# Mutating an antibody Fv against an IrrE N-terminal-like domain

The target is an IrrE N-terminal-like domain-containing protein from Nitrospirota.

Target sequence: MGTMLKERKTMLRIPSRVVLPFGYRISVRQLSDAEMDRRDPNADGIWDDENKIIYIRRRLPVTRRRYILAHELGHAWLDWQHRYLDDGKAST

Starting Fv, numbered sequentially along each chain: VH: QVQLVQSGAEVKKPGASVKVSCKASGYTFTYYSIHWVRQAPGQGLEWMGYIDPKNGNTKYHQNFKDRVTMTRDTSISTAYMELSRLRSDDTAVYYCARMKPRYSSGIRRNYWGQGTTVTVSS VL: DIVMSQSPSSLSASVGDRVTITCKSSQSLYDSGTKRNHLAWYQQKPGKSPKLLIYWARAHASGVPDRFSGSGSGTDFTLTISSLQPEDFATYYCQQSYDGLTFGQGTKLEIK

The predicted pose of the binder on its target:
Amino acid sequence: MGTMLKERKTMLRIPSRVVLPFGYRISVRQLSDAEMDRRDPNADGIWDDENKIIYIRRRLPVTRRRYILAHELGHAWLDWQHRYLDDGKAST
Amino acid sequence: QVQLVQSGAEVKKPGASVKVSCKASGYTFTYYSIHWVRQAPGQGLEWMGYIDPKNGNTKYHQNFKDRVTMTRDTSISTAYMELSRLRSDDTAVYYCARMKPRYSSGIRRNYWGQGTTVTVSS
Amino acid sequence: DIVMSQSPSSLSASVGDRVTITCKSSQSLYDSGTKRNHLAWYQQKPGKSPKLLIYWARAHASGVPDRFSGSGSGTDFTLTISSLQPEDFATYYCQQSYDGLTFGQGTKLEIK
Repeated sequence: MGTMLKERKTMLRIPSRVVLPFGYRISVRQLSDAEMDRRDPNADGIWDDENKIIYIRRRLPVTRRRYILAHELGHAWLDWQHRYLDDGKAST
Repeated sequence: QVQLVQSGAEVKKPGASVKVSCKASGYTFTYYSIHWVRQAPGQGLEWMGYIDPKNGNTKYHQNFKDRVTMTRDTSISTAYMELSRLRSDDTAVYYCARMKPRYSSGIRRNYWGQGTTVTVSS
Repeated sequence: DIVMSQSPSSLSASVGDRVTITCKSSQSLYDSGTKRNHLAWYQQKPGKSPKLLIYWARAHASGVPDRFSGSGSGTDFTLTISSLQPEDFATYYCQQSYDGLTFGQGTKLEIK
């Protein structure tokens, strides 16, 4: 006698942009394996700080893509802190 | 469109000093370090040091530390490299370049100035 | 200083050839904190400033053609041009950024 098995499918979508505090907008693009490999064959995520774009390898499980997004947003936020809050540790 | 524009060619005598400027545009000047690299005629690239424009901190290669001074003026987005007690073997093209440090995450886009020819001759 | 040794110092090759340039460092360029090999490759044409081709040993700089590839880790690194084009005539430098910066002595590539 069982509870009906219910596949809990979280509709985990990878957003096309994220807005961090203070209006810091980050674009998110999901790329094919070929497009990612042309940039960095060893990477599942790429942070382009100058253009404020995160690239994520599309052909990965959604939970992995969310982890990569969080990881790259961490880099984006550290860059923001070094540029606007911290007064000297970033360059060394 | 990031751009580094350097000052013009210089002709100097041994014992003089030279100060090369590097004006940055198209980005926030204090966000990235400015490196100085020189190239003697027919020779390879030689790193001289860098400056962090945010705080003015520098690191000089040991070969230049006694003769080089790197400064910046953030109000005009300009970095400077001054080399003193010039010798004939300081004849080279001097480049400024925007680069990221090892620990910085994110892709690398290096931007180089056009180079400044410094000729040191008797 | 970390010494960077390139090989060969020069070579001649024909359009369409596969060309391999090697670079050896006196110390490992792998940083366990960043999980990257801090090795870059540059192309420089006469009268021009250097152009970044490859960083982190294998990552492509923006706009770099697919025929360029980097490989290696630790102390041994390779730049490969899979099918040489006339515009690839240049001098190529490896560069470490693990501790300060050091360039290799360069490899002059002539196309014949």

All structures and binding effects described here are computed, not measured.

## VH p.Tyr31Leu/p.Ile107Asn with VL p.His60Gln

This design ranks far worse than the starting Fv, our baseline. Originally, VH Tyr31 lies against target Arg83 and Tyr84, while VH Ile107 and VL His60 make backbone hydrogen bonds to target Trp47 and Arg39, respectively. The mutant cannot be placed reliably, so we cannot tell which contacts fail.

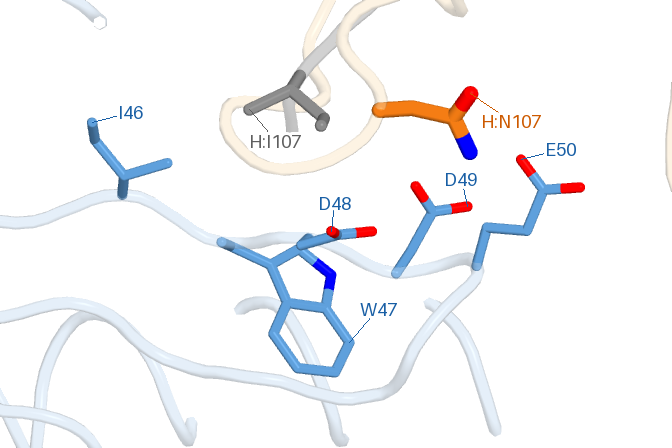
VH p.Ile107Asn overlaid on the baseline pose near target Trp47 and Asp48, with the old side chain gray, the new one orange and target residues blue. The close-ups each come from a single predicted structure, whose polar contacts are dashed; some don't hold up in repeat predictions, and the text doesn't count them.

## VH p.Tyr103Ser/p.Arg109Tyr

Predicted affinity decreases sharply. In the baseline, VH Tyr103 only grazes the target's C-terminus, but VH Arg109, also in CDR-H3, forms salt bridges with target Asp48 and Glu50. Tyrosine cannot supply that charge, a plausible cause, although there is no dependable model of this complex.

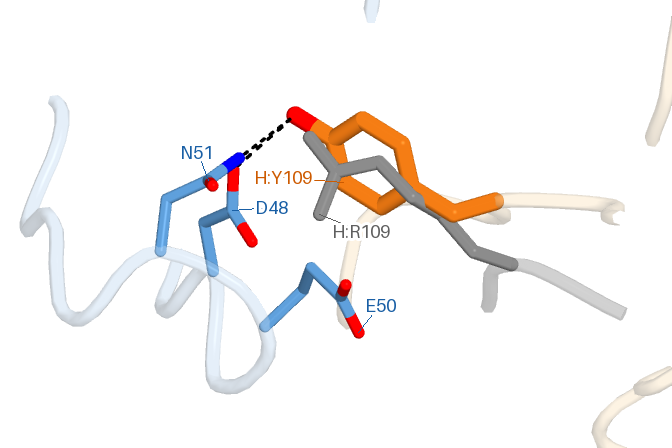
VH p.Arg109Tyr beside target Asp48, Glu50 and Asn51.

## VH p.Ile107Phe with VL p.Trp56Ala/p.Ala59His

The result is a large predicted loss. VH Ile107 normally rests on target Asp48, while in CDR-L2, VL Ala59 sits against target Asp40 and VL Trp56 brushes it. The new rings may crowd these sites, but the binding geometry is too uncertain to say.

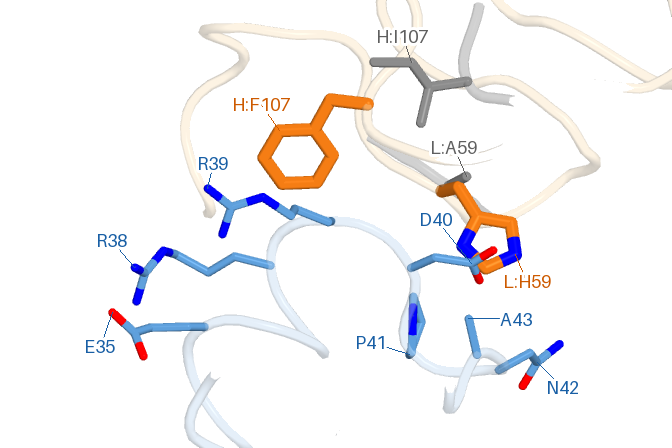
VH p.Ile107Phe and VL p.Ala59His overlaid on the baseline pose near target Arg38, Arg39 and Asp40.

## VH p.Asn57Asp/p.Pro101Glu/p.Tyr103Asp

These mutations are predicted to weaken binding greatly. None of the new carboxylates holds a target contact, yet the Fv shifts and VH Tyr31 leaves target Tyr84. Added negative charge may be unwelcome near an epitope already rich in acids.

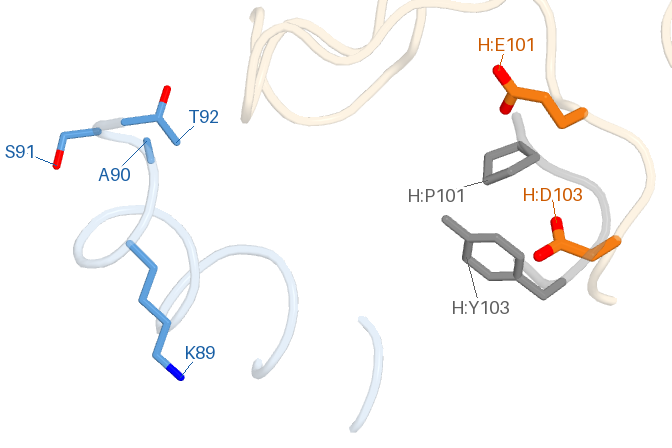
VH p.Pro101Glu/p.Tyr103Asp with target Lys89 through Thr92.

## VH p.Tyr103Gln with VL p.Ala59His

The pair ranks worse. VL His59 keeps alanine's contact with target Asp40 and adds a hydrogen bond, while VH Gln103 stays peripheral. However, the Fv moves and VL His60 loses its backbone bond to target Arg39, which may outweigh the new interaction.

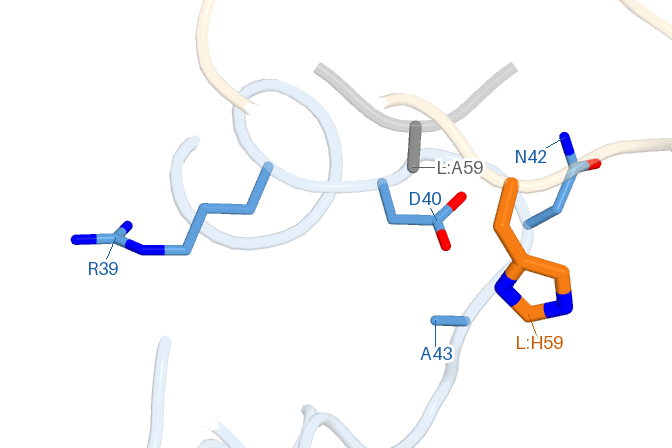
VL p.Ala59His beside target Arg39 and Asp40.

## VH p.Asp52Asn/p.Tyr111Arg

Here predicted affinity decreases steeply. VH Arg111 replaces tyrosine's hydrogen bond to target Glu50 with a salt bridge, but VH Arg109 loses its own, suggesting competition for the carboxylate. In the shifted complex, VL His60 changes backbone partner from target Arg39 to Arg38. VH Asn52 gives up only a glancing contact with target Ser91.

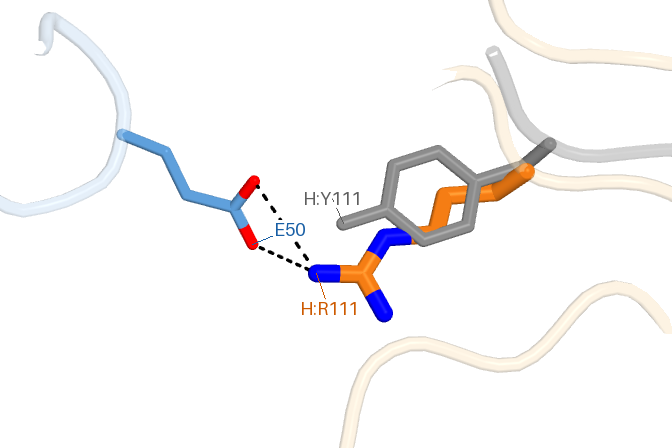
VH p.Tyr111Arg beside target Glu50.

## VH p.Arg98Lys/p.Lys100Pro

A large predicted loss follows. VH Lys98 preserves the salt bridge to target Glu50, whereas VH Pro100 abandons the one to target Asp49. VH Tyr32 also loses its hydrogen bond to target Arg83. Proline is the likelier culprit, since it removes a charge and constrains CDR-H3, but its effect is not isolated.

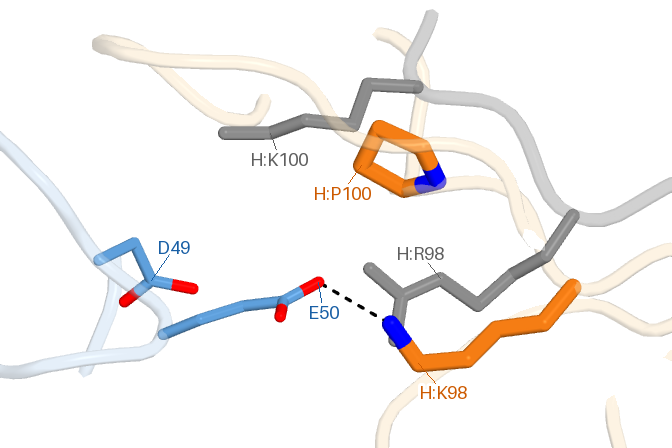
VH p.Arg98Lys/p.Lys100Pro with target Asp49 and Glu50.

## VH p.Ser33Gln/p.Arg109His

This combination ranks far worse. VH position 33 has no stable target contact either way. VH His109 still hydrogen-bonds to target Asp48 and touches Glu50, but the salt bridges are gone and the Fv shifts. A shorter, mostly neutral side chain seems a poor substitute for arginine between these acids.

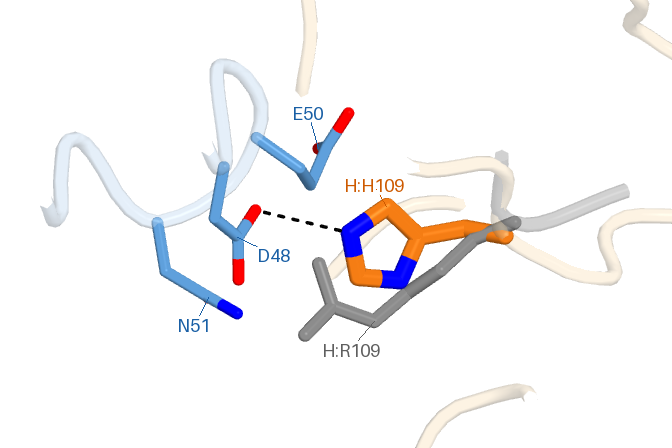
VH p.Arg109His beside target Asp48 and Glu50.

## VH p.Tyr103Asn/p.Arg109Asn

The asparagines are predicted to weaken binding substantially. VH Asn103 has no lasting contact, and VH Asn109 scarcely reaches target Glu50. As the Fv moves, CDR-H1 loses hydrogen bonds to target Arg83 and Tyr84. The missing arginine charge is again a reasonable suspect.

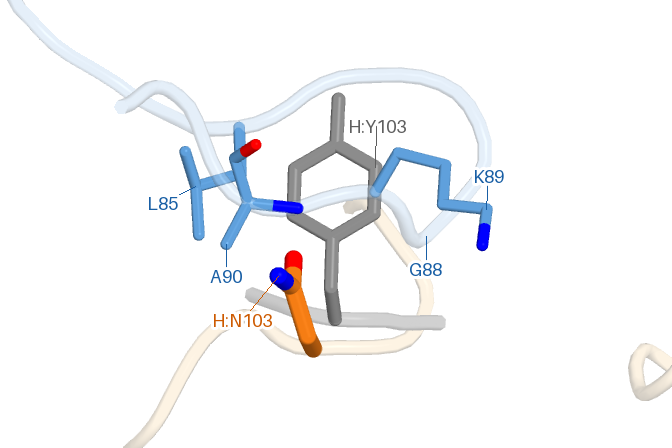
VH p.Tyr103Asn near target Leu85, Gly88 and Lys89, with the baseline overlaid on the new pose.

## VH p.Ser33Ile/p.Tyr103Gly with VL p.Gly33Lys

Predicted affinity is essentially unchanged, and the starting Fv remains the baseline. None of the new residues engages the target consistently. The VH Tyr103 ring thus appears dispensable here, so its removal alone is unlikely to explain the earlier losses.

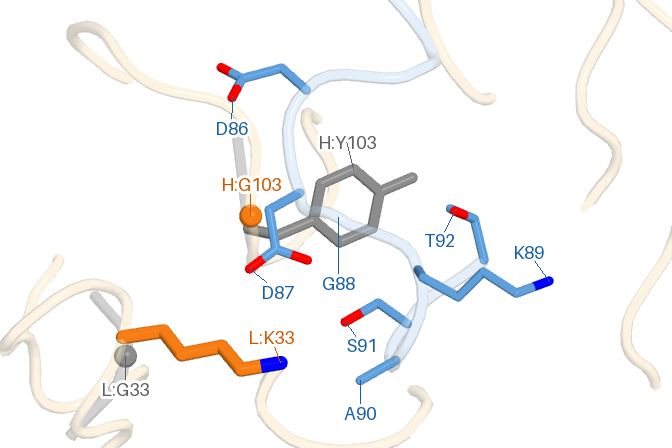
VH p.Tyr103Gly and VL p.Gly33Lys with target Asp86 through Thr92.

## VH p.Ser105Trp with VL p.Gly33Ser/p.Thr34Ser

This design ranks better and becomes the baseline. VH Ser105 touches and hydrogen-bonds to target His75; tryptophan instead spreads across His75, Leu78 and Asp79 on that helix, with a backbone hydrogen bond to Asp79. VH Tyr103 now meets target His82, although VH Tyr111 releases target Glu50. The VL serines make no stable target contacts, so the broad indole surface probably supplies the predicted gain, though it is not tested alone.

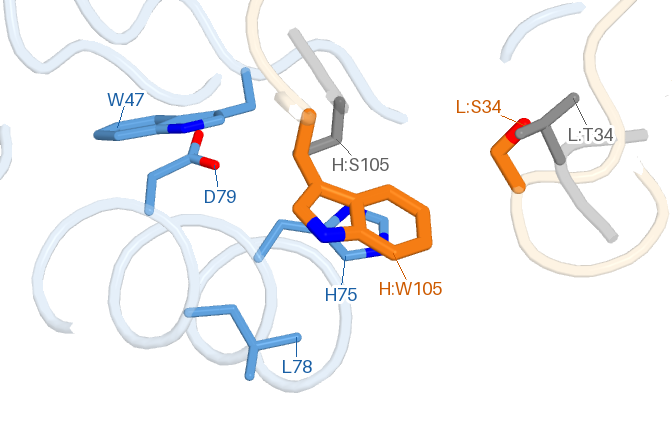
VH p.Ser105Trp and VL p.Thr34Ser with target Trp47, His75, Leu78 and Asp79.

## VH p.Asp52Thr/p.Ser104Arg

Against the new baseline, predicted affinity decreases sharply. VH Arg104 turns serine's faint contacts with target Asp49 and Asp79 into salt bridges, while VH Thr52 holds no contact. But the Fv shifts, breaking the hydrogen bonds from VH Tyr31 to target Tyr84 and from VL His60 to target Arg39. Accommodating arginine may displace the Fv, or VH Asp52 may have a structural role.

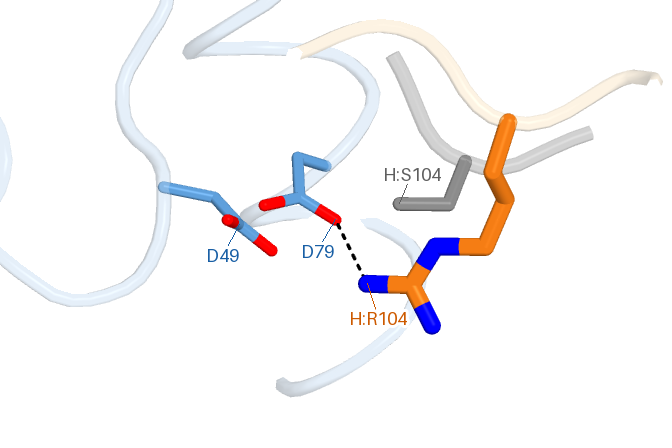
VH p.Ser104Arg with target Asp49 and Asp79.

## VL p.Trp56Tyr/p.Arg58His

These mutations rank about level with the baseline and are not kept. VL His58 trades a salt bridge with target Asp40 for packing and a hydrogen bond at Asn42, and VL Tyr56 drops a marginal contact. New hydrogen bonds from VH Ser104 to target Asp79 and VH Tyr111 to target Glu50 may help balance the exchange.

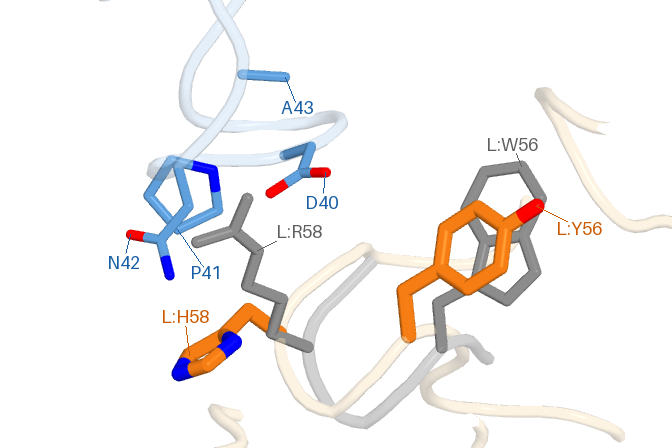
VL p.Trp56Tyr/p.Arg58His near target Asp40 and Asn42.

## VH p.Tyr103Pro with VL p.Ser33Lys

The predicted loss is large. VH Pro103 forfeits tyrosine's packing against target His82 and Ser91, and the Fv moves, disturbing contacts at VH Tyr31 and VL His60. VL Lys33 stays unengaged. Since an earlier design tolerates this lysine alongside VH Gly103, proline's restricted backbone may be the problem.

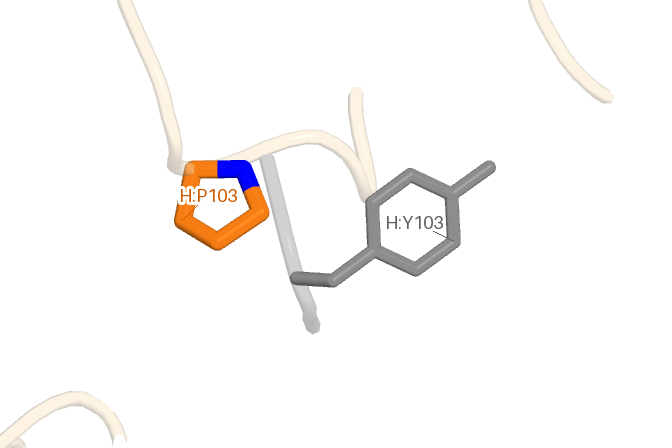
VH p.Tyr103Pro, with the baseline overlaid on the new pose and no target residue near enough to draw.

## VH p.Tyr103His/p.Gly106Arg/p.Arg109Leu

This set ranks far worse. In the baseline, VH Tyr103 meets target His82 and VH Gly106 bonds through its backbone to target Asp79, where arginine might not fit. VH Leu109 cannot form salt bridges with target Asp48 and Glu50. No trustworthy complex emerges to distinguish these explanations.

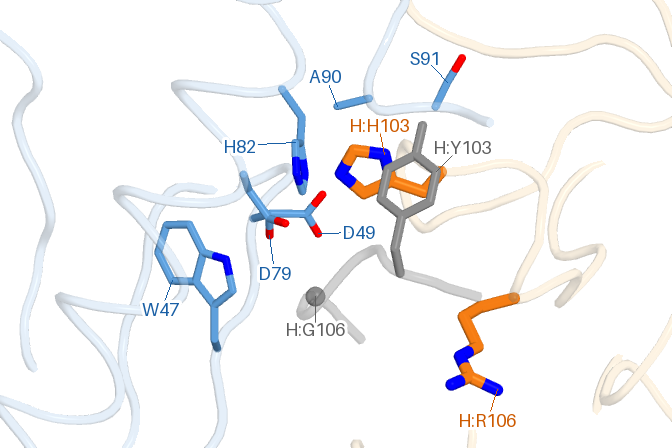
VH p.Tyr103His/p.Gly106Arg overlaid on the baseline pose near target Trp47, Asp79 and His82.

## VH p.Tyr50Gln/p.Ile107Val

Predicted affinity increases, and both mutations are kept. VH Val107, β-branched like isoleucine but smaller, retains the backbone bond to target Trp47 and the contact with Asp48. VH position 50, in CDR-H2, has no stable target contact before or after. The contacts do not explain this gain.

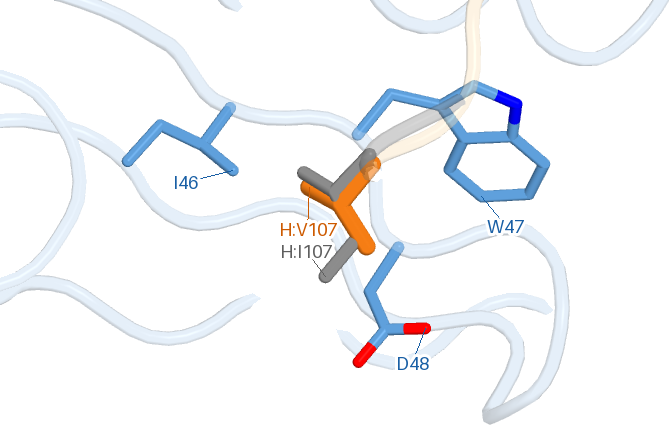
VH p.Ile107Val beside target Ile46, Trp47 and Asp48.

## The resulting Fv and what the target favors

The best design carries VH p.Tyr50Gln/p.Ser105Trp/p.Ile107Val and VL p.Gly33Ser/p.Thr34Ser. It ranks better than the start, and its interface is predicted with confidence.

Final sequence: VH: QVQLVQSGAEVKKPGASVKVSCKASGYTFTYYSIHWVRQAPGQGLEWMGQIDPKNGNTKYHQNFKDRVTMTRDTSISTAYMELSRLRSDDTAVYYCARMKPRYSWGVRRNYWGQGTTVTVSS VL: DIVMSQSPSSLSASVGDRVTITCKSSQSLYDSSSKRNHLAWYQQKPGKSPKLLIYWARAHASGVPDRFSGSGSGTDFTLTISSLQPEDFATYYCQQSYDGLTFGQGTKLEIK

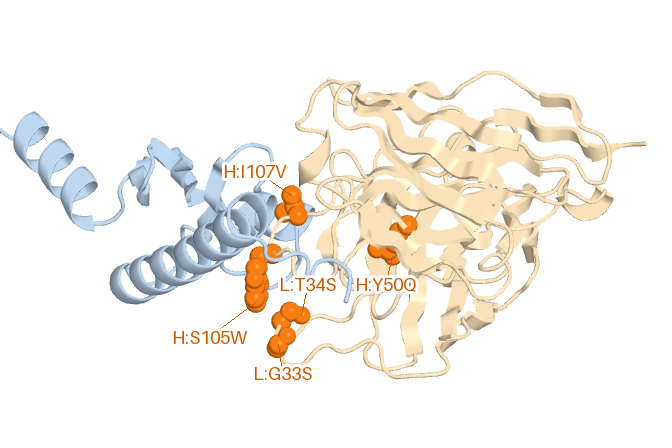
The final complex, with the target pale blue, the Fv pale orange and side chains changed from the start as orange spheres.

The predictions favor well-placed positive charges against the target's acids: VH Arg98, Lys100 and Arg109 at target Asp48 through Glu50, and VL Arg36 and Arg58 at target Asp40. Along the target helix they favor aromatic rings, with VH Trp105 over target His75, Leu78 and Asp79, and VH Tyr31 against target Arg83 and Tyr84. A compact, β-branched residue suits VH position 107, whose backbone pairs with target Trp47, as that of VL His60 does with target Arg39.

Although the mutations come in groups, the predictions argue against replacing VH Arg109 or introducing acids or prolines into CDR-H3. They also disfavor new salt bridges or hydrogen bonds that come with a displaced Fv and the loss of existing contacts.